# Substitutions in a minibinder against a PadR family transcriptional regulator

The target was a PadR family transcriptional regulator from Acaryochloris.

Target sequence: MSELNLRLTPNQEVILAALRLHRRYGLEILAAIENSGGKQIGFNSLYPNLKKLEHKGLVQSEWGDEPPEEHSGARRKYYRITDVGIRALDLKQELLAGVSAWIPETEGA

Starting binder sequence: ERRRRRRRLVIAAKLLLVLQSDDDELFDRLKEENPEAVASFLEGDDEDGEFFRLVSEASPEDYAEAMDWLRSQ

Predicted structure:
């Protein structure tokens, strides 16, 4: 467990970000990224990366509620970020903040 | 060697199609049939890693074979 690689590729990073506040199904993840100005991610990249993130314990899948109609064809599989996934995003933000704020020890007077 | 590479291309195509279908039973069956390849494809994170490379290289014939497998399940 502690050996889990918390490294994120750029695509994995935006996918996790899309899941940080909301569970989402696949097309909704794509929409969140595209509507926020992100690079378009295709199905060839989305679902493999979701599976890799799930394999690493950063994402979980779950089935959503069905409409109360007669057929179950509208049921959707949702993805949710895990606590470990949130930590991975927080580590990235901490790195960026630290780099931004860094000052050499020998400051001028 | 050439035949072994072609088999691996077909497995990658199968995995892509299975993942796009979001079908856990199909995924489990593919993993049972090809445990080493599936494990290897999932462990790599790089966008230019083995899985994504094979998916981009797979021919229409490789994808047709993968689709035939899906239909037989």
């Amino acid at each position: 467990m502690s050996e889990l690689n918390l490294r994120l590729t750029p695509n994995q990073e935006v996918i996790l970000a899309a899941l940080r506040l909301h569970r989402r199904y696949g097309l909704e993840i794509l929409a969140a990224i595209e509507n926020s100005g992100g690079k378009q991610i295709g199905f060839n990249s989305l679902y493999p990366n979701l599976k890799k993130l799930e394999h690493k314990g950063l994402v979980q899948s779950e089935w959503g509620d069905e409409p109360p109609e007669e057929h179950s064809g509208a049921r959707r599989k949702y993805y949710r970020i895990t606590d470990v996934g949130i930590r991975a995003l927080d580590l990235k933000q901490e790195l960026l903040a630290g780099v931004s704020a860094w000052i050499p020890e020998t400051e001028g007077a | 060697e050439r035949r072994r590479r072609r088999r691996r291309l077909v497995i990658a195509a199968k995995l892509l199609l299975v993942l796009q279908s979001d079908d856990d039973e199909l995924f489990d069956r593919l993993k049972e049939e090809n445990p080493e390849a599936v494990a290897s494809f999932l462990e790599g994170d790089d966008e230019d890693g083995e899985f994504f490379r094979l998916v981009s290289e797979a021919s229409p014939e490789d994808y047709a074979e993968a689709m035939d497998w899906l239909r037989s399940q």

All structures and outcomes described here were computational predictions, and none was tested by experiment.

## Trial 1: D45N+E47R

In the starting design, which served as the first template, binder loop residue D45 formed a salt bridge with target K56, and nearby E47 hydrogen-bonded to target N11 and N49. With D45N+E47R, computed binding fell sharply. The variant could not be placed reliably on the target. Removing two negative charges and adding a positive one probably suited this lysine-rich surface poorly, although the two effects were not separated.

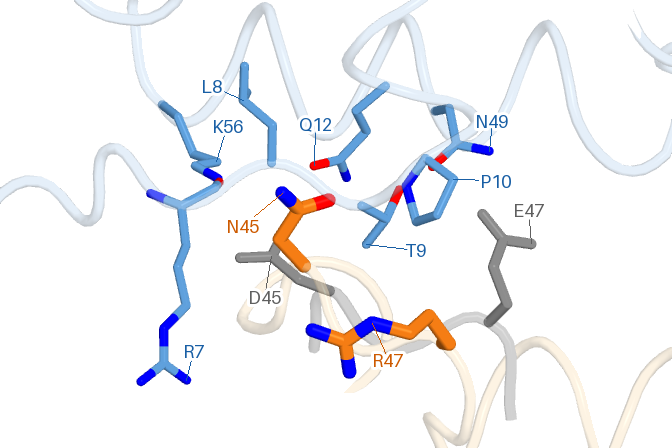
D45N+E47R laid onto the template's pose near target T9, N49 and K56, with old side chains in gray, new ones in orange and target residues in blue. Throughout, dashed lines are the polar contacts of just the one model drawn; the text counts only contacts that most of the models share.

## Trial 2: E47I

E47I alone replaced the binder glutamate that bonded to target N11 and N49 with a branched hydrocarbon side chain. The calculation strongly disfavored it, and no dependable binding mode emerged. An isoleucine side chain cannot form hydrogen bonds, so the loss of a polar partner for the two asparagines was a likely cause.

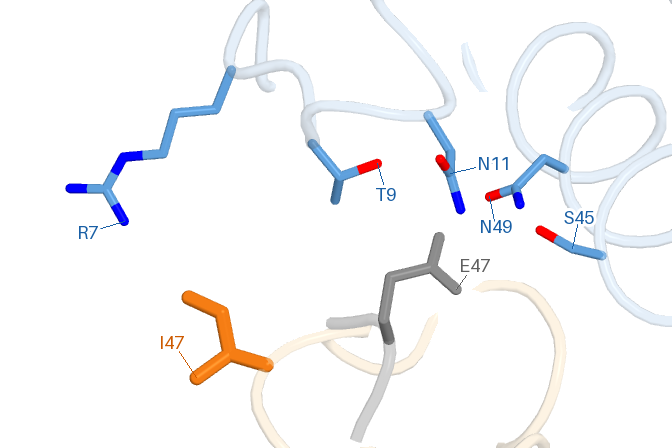
E47I laid onto the template's pose, with target T9, N11 and N49.

## Trial 3: L19T+S59T

L19T+S59T changed a leucine in binder helix 1 that rested against target Y47, P48 and K51, and a loop serine with no lasting target contact. Computed binding rose substantially, and the variant became the template.

Binder T19 kept the leucine's partners. Elsewhere, binder D24 gained a salt bridge with target K51, and binder F41 settled against target P48 and K52. In exchange, binder L42, E47 and F52 lost contact with target K51, N49 and K52, respectively. A smaller, more polar residue at position 19 may have let the binder seat differently around target K51, but a contribution from S59T could not be excluded.

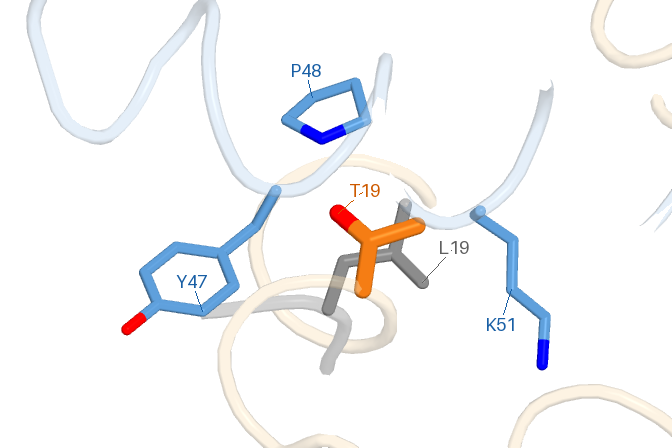
L19T beside target Y47, P48 and K51.

## Trial 4: F41E+D45Q

F41, in binder helix 3, lay against target P48, K51 and K52 and made a backbone hydrogen bond to K52. Binder D45 touched target R7 and paired with target K56. F41E+D45Q was heavily disfavored by the calculation, which found no convincing complex. A charge in place of a packed aromatic ring and the loss of a salt bridge were both plausible costs.

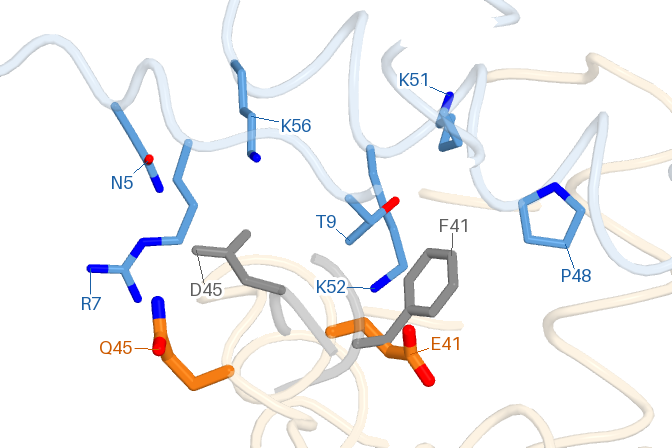
F41E+D45Q superimposed on the template's pose, with target R7, P48, K51, K52 and K56.

## Trial 5: L26A+G44S

L26A+G44S altered a leucine in binder helix 2 that had no persistent target contact and a loop glycine whose backbone hydrogen-bonded to target K52. The calculation favored the pair, and both substitutions were carried forward.

Binder S44 retained the backbone bond and added a side-chain hydrogen bond to the same lysine. Binder D22 came against target W63 and lost a backbone hydrogen bond to target K77. The serine hydroxyl offered a reasonable explanation for the gain, though G44S was not tested apart from L26A.

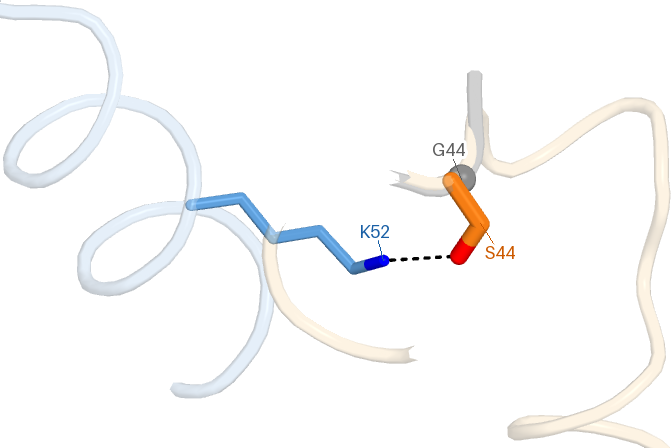
G44S beside target K52.

## Trial 6: T19L+F41L

T19L+F41L put leucine at two binder positions that both touched target P48 and K51, with T19 also reaching target Y47 and F41 also engaging target K52. Computed binding dropped steeply, and the binder's placement became uncertain. The direction agreed with trial 3, where the design carrying L19 had fared worse, but removal of the broad phenyl ring may also have mattered.

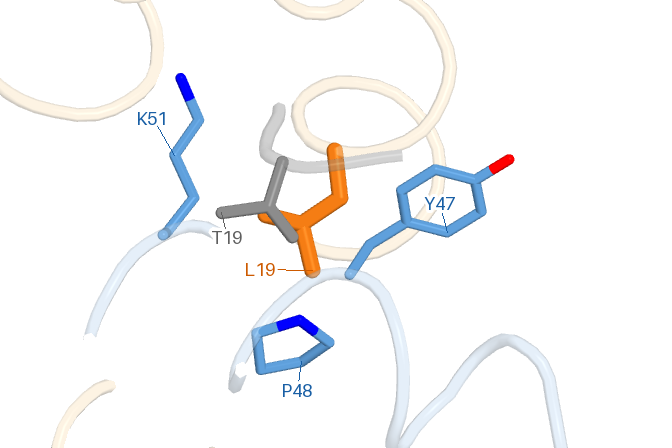
T19L with target Y47, P48 and K51.

## Trial 7: L16F

L16F enlarged a residue in binder helix 1 that contacted target N44 and P48. Computed binding went down. F16 still touched target N44 but no longer P48, and hydrogen bonds were lost from binder Q20 to target N44 and from the binder F41 backbone to target K52. Binder D22 traded its contact with target W63 for a salt bridge with target K77. The rigid ring probably fitted less well than leucine and disturbed neighboring contacts.

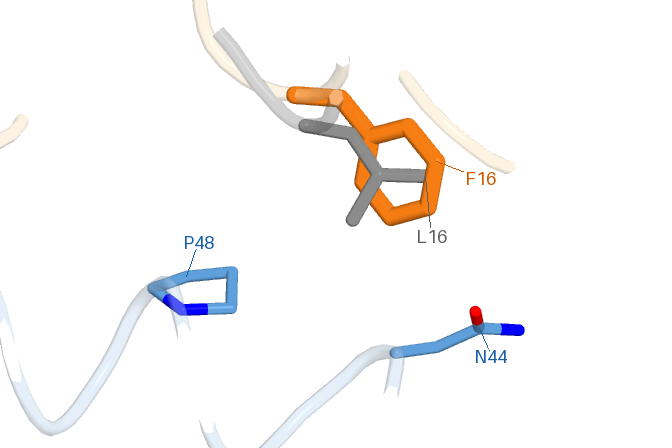
L16F next to target N44 and P48.

## Trial 8: F51M+F52I

In binder helix 4, F51 and F52 both leaned on target P48, and F52 also met target S45. The calculation disfavored F51M+F52I by a wide margin.

I52 stayed on the target proline, whereas M51 made no stable contact. Binder V55 gained a contact with target N44, but binder Q20 and S44 lost hydrogen bonds to target N44 and K52, respectively, and binder D22 left target W63. Aromatic rings stack well against proline, and the aliphatic replacements apparently covered it less effectively.

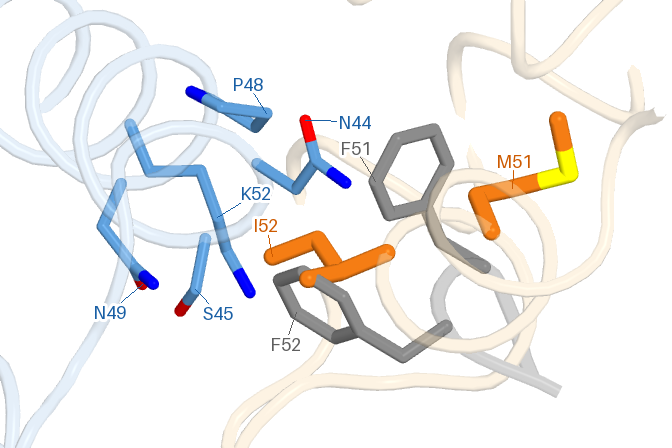
F51M+F52I with target N44, S45, P48 and K52.

## Trial 9: L42E+D46E

L42, in binder helix 3, sat against target H55, while binder loop residue D46 only grazed target T9. L42E+D46E produced a large fall in computed binding. Both glutamates kept these contacts, and the only loss was the side-chain hydrogen bond from binder S44 to target K52. So small a change did not readily explain the size of the effect.

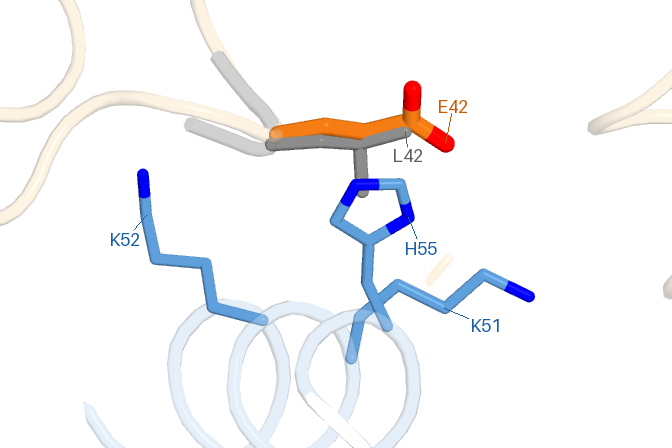
L42E near target K51, K52 and H55.

## Trial 10: F27N+S44G

F27, in binder helix 2, contacted target K51, and binder S44 bonded to target K52 through both backbone and side chain. F27N+S44G was strongly disfavored by the calculation and yielded no trustworthy arrangement of the two proteins. The pair removed a nonpolar surface beside one target lysine and a hydroxyl beside another. Earlier designs with G44 had docked, which cast suspicion on F27N without isolating it.

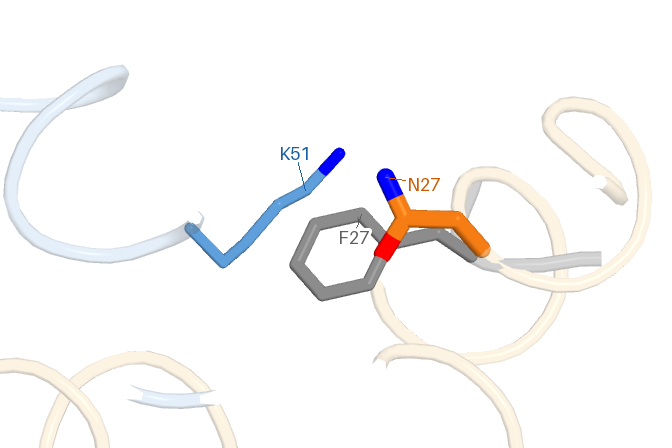
F27N overlaid on the template's pose, with target K51.

## Trial 11: F41M+F52L

F41M+F52L replaced two binder phenylalanines, the first touching target P48, K51 and K52 and the second target S45 and P48. Computed binding decreased greatly, and no well-defined complex was obtained. Both replacements were hydrophobic, which suggested that the size or flat shape of the ring mattered at one or both positions.

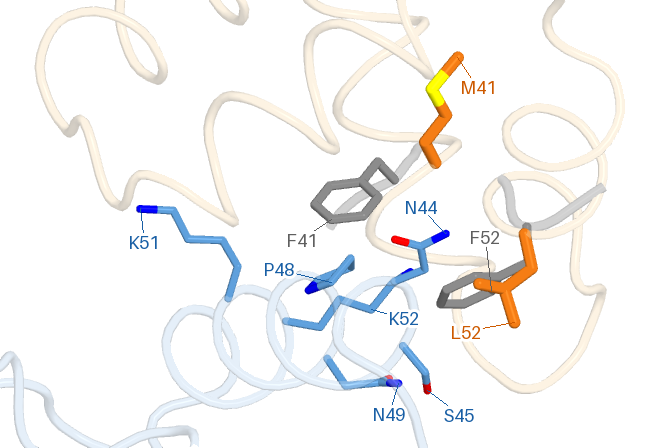
F41M+F52L laid onto the template's pose, with target S45, P48, K51 and K52.

## Trial 12: D46H

D46H changed the binder loop aspartate that had only a glancing contact with target T9. The calculation weighed heavily against the substitution and could not position the variant with confidence. Direct contacts did not account for this. The aspartate may have helped to shape the loop, a role that would also fit the result of trial 9, where the longer glutamate accompanied L42E.

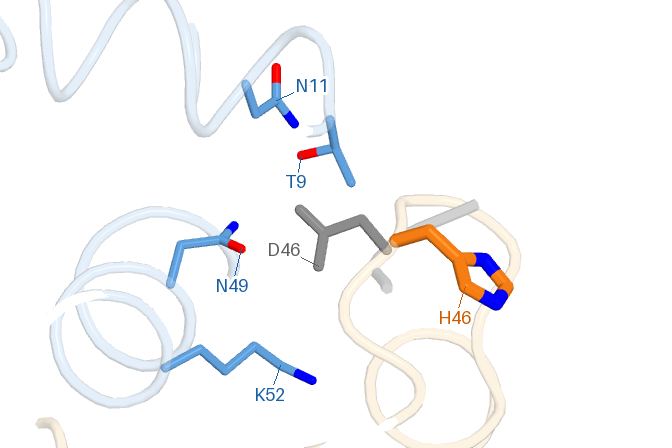
D46H superimposed on the template's pose, with target T9, N11, N49 and K52.

## Trial 13: E47D

E47D shortened a binder loop side chain that, in the current template, simply rested on target T9. Computed binding went up, and D47 entered the template.

The aspartate lay against target T9 and N11, hydrogen-bonded to both, and also bonded to the N11 backbone. With one methylene fewer, it probably held its carboxylate at a better distance from these donors and with less flexibility. This reading fitted trials 1 and 2, because neither arginine nor isoleucine supplies a comparable hydrogen-bond acceptor.

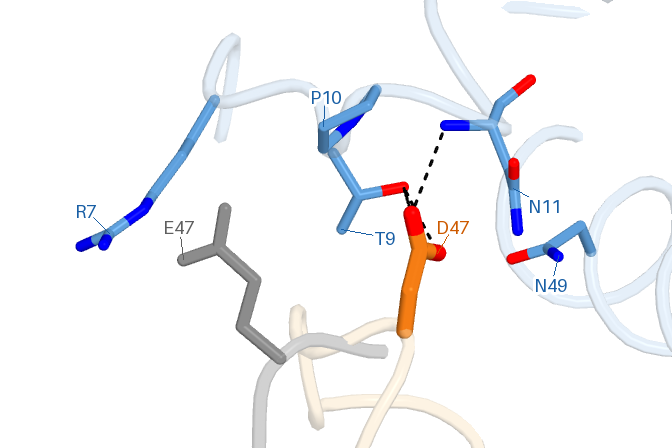
E47D with target T9, P10, N11 and N49.

## Trial 14: F41W

F41W introduced a larger aromatic ring where the binder covered target P48, K51 and K52 and made a backbone bond to K52. The result was a steep decline in computed binding. W41 preserved all of these contacts, but binder F52 came away from target P48, and binder Q20 lost its hydrogen bond to the backbone of target F43. The bulkier indole may have prevented the rest of the interface from closing.

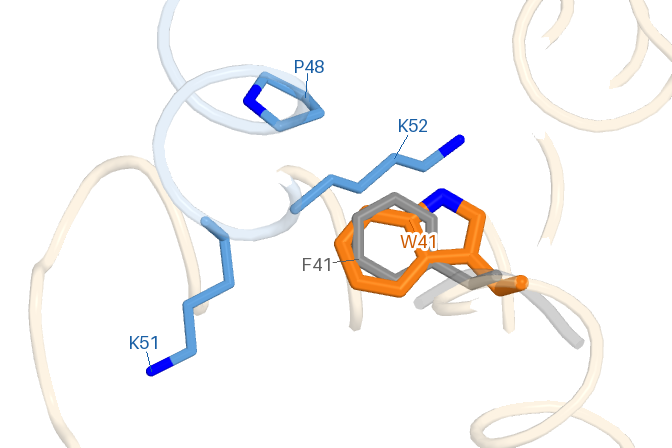
F41W against target P48, K51 and K52.

## Trial 15: Q20Y+S44W

Q20, in binder helix 1, hydrogen-bonded to target N44 and the target F43 backbone while touching target Y47. Binder S44 bonded to target K52. Q20Y+S44W was disfavored by the calculation.

Y20 kept only the contact with target Y47, W44 kept only the backbone bond to target K52, and binder D45 lost a hydrogen bond to target N5. The added aromatic surface seemingly did not make up for the missing side-chain hydrogen bonds.

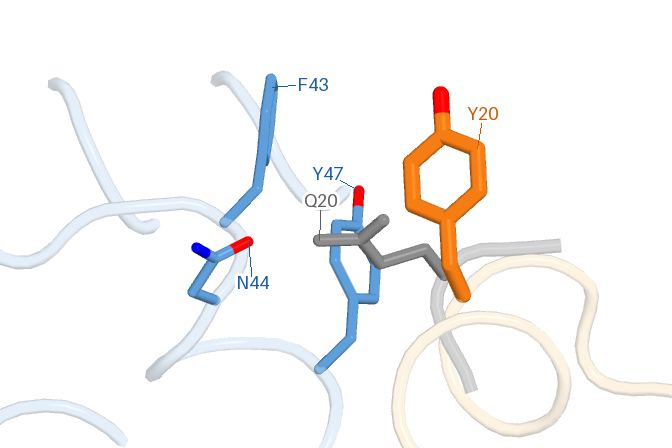
Q20Y beside target F43, N44 and Y47.

## Trial 16: L16M+F41E

L16M+F41E changed the binder leucine on target N44 and P48 together with the phenylalanine on target P48, K51 and K52. Computed binding fell far below that of the template, with no reliable docking geometry. F41E had also been present in trial 4, making a carboxylate at this packed position the likelier cause. The effect of L16M remained unresolved.

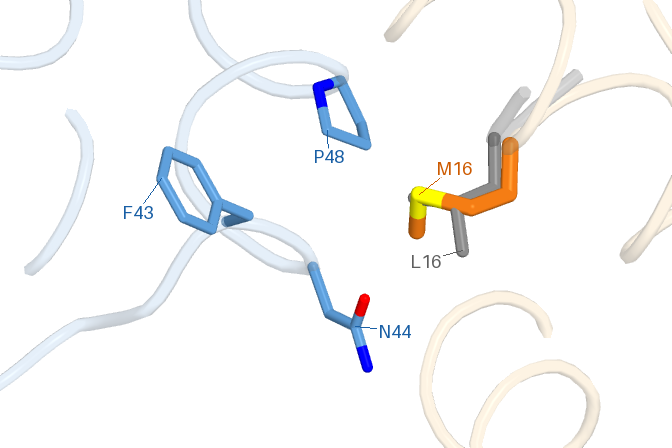
L16M near target F43, N44 and P48.

## Trial 17: D45Q+F51V

Binder D45 hydrogen-bonded to target N5 and formed a salt bridge with target K56, while binder F51 contacted target P48. The calculation strongly disfavored D45Q+F51V.

Q45 merely brushed target L4, R7, T9 and K56, and V51 had no consistent target contact. Binder Q20 lost its bond to the target F43 backbone. The backbones of binder F41 and S44 released target K52, which bonded to the binder D46 backbone instead. Loss of the charge pair, reduced coverage of the proline, or both probably loosened the modelled interface.

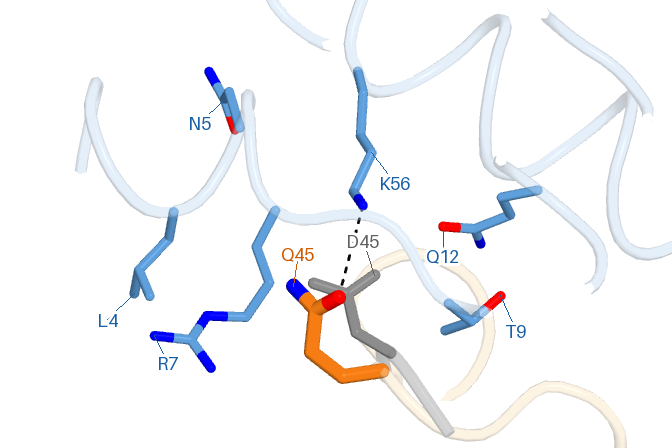
D45Q with target L4, N5, R7, T9 and K56.

## Final design and target preferences

The best design was the template established in trial 13. It carried L19T+L26A+G44S+E47D+S59T, had a confidently predicted interface, and far exceeded the starting design in computed binding.

Final binder sequence: ERRRRRRRLVIAAKLLLVTQSDDDEAFDRLKEENPEAVASFLESDDDDGEFFRLVSEATPEDYAEAMDWLRSQ

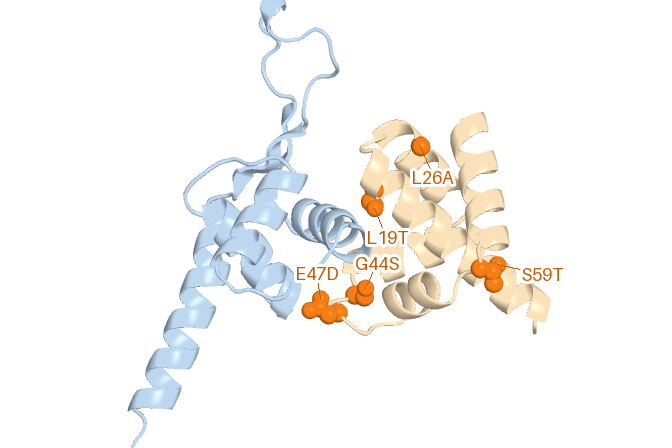
The whole final complex, with the target in pale blue, the binder in pale orange and side chains that differ from the start as orange spheres.

The predictions favored a closely fitted, largely nonpolar patch around target P48 and the adjacent K51 and K52. Binder F41, F51 and F52 surrounded the proline together with L16 and T19, while binder F27 and L42 covered target K51 and H55, respectively. Every variant that replaced one of these phenylalanines was strongly disfavored, although most carried a second substitution. Extra bulk was also disfavored, as L16F and F41W each showed alone, and the preferred designs had threonine rather than leucine at binder position 19.

Around this patch, the predictions favored well-placed polar and acidic groups: binder Q20 for target N44 and the F43 backbone, binder S44 for target K52, and binder aspartates at positions 22 (target Y79), 24 (target K51 and K77), 45 (target N5 and K56) and 47 (target T9 and N11). Of these, only D47 was supported by single substitutions, and D22 and D24 were never varied. The calculations argued against removing acidic residues from binder positions 45 to 47, including the scarcely contacting D46, and against exchanging the hydrogen-bonding side chains at positions 20 and 44 together for large rings. Added negative charge was not sufficient in itself, since every variant with glutamate at packed binder position 41 or 42 was predicted to bind much less well.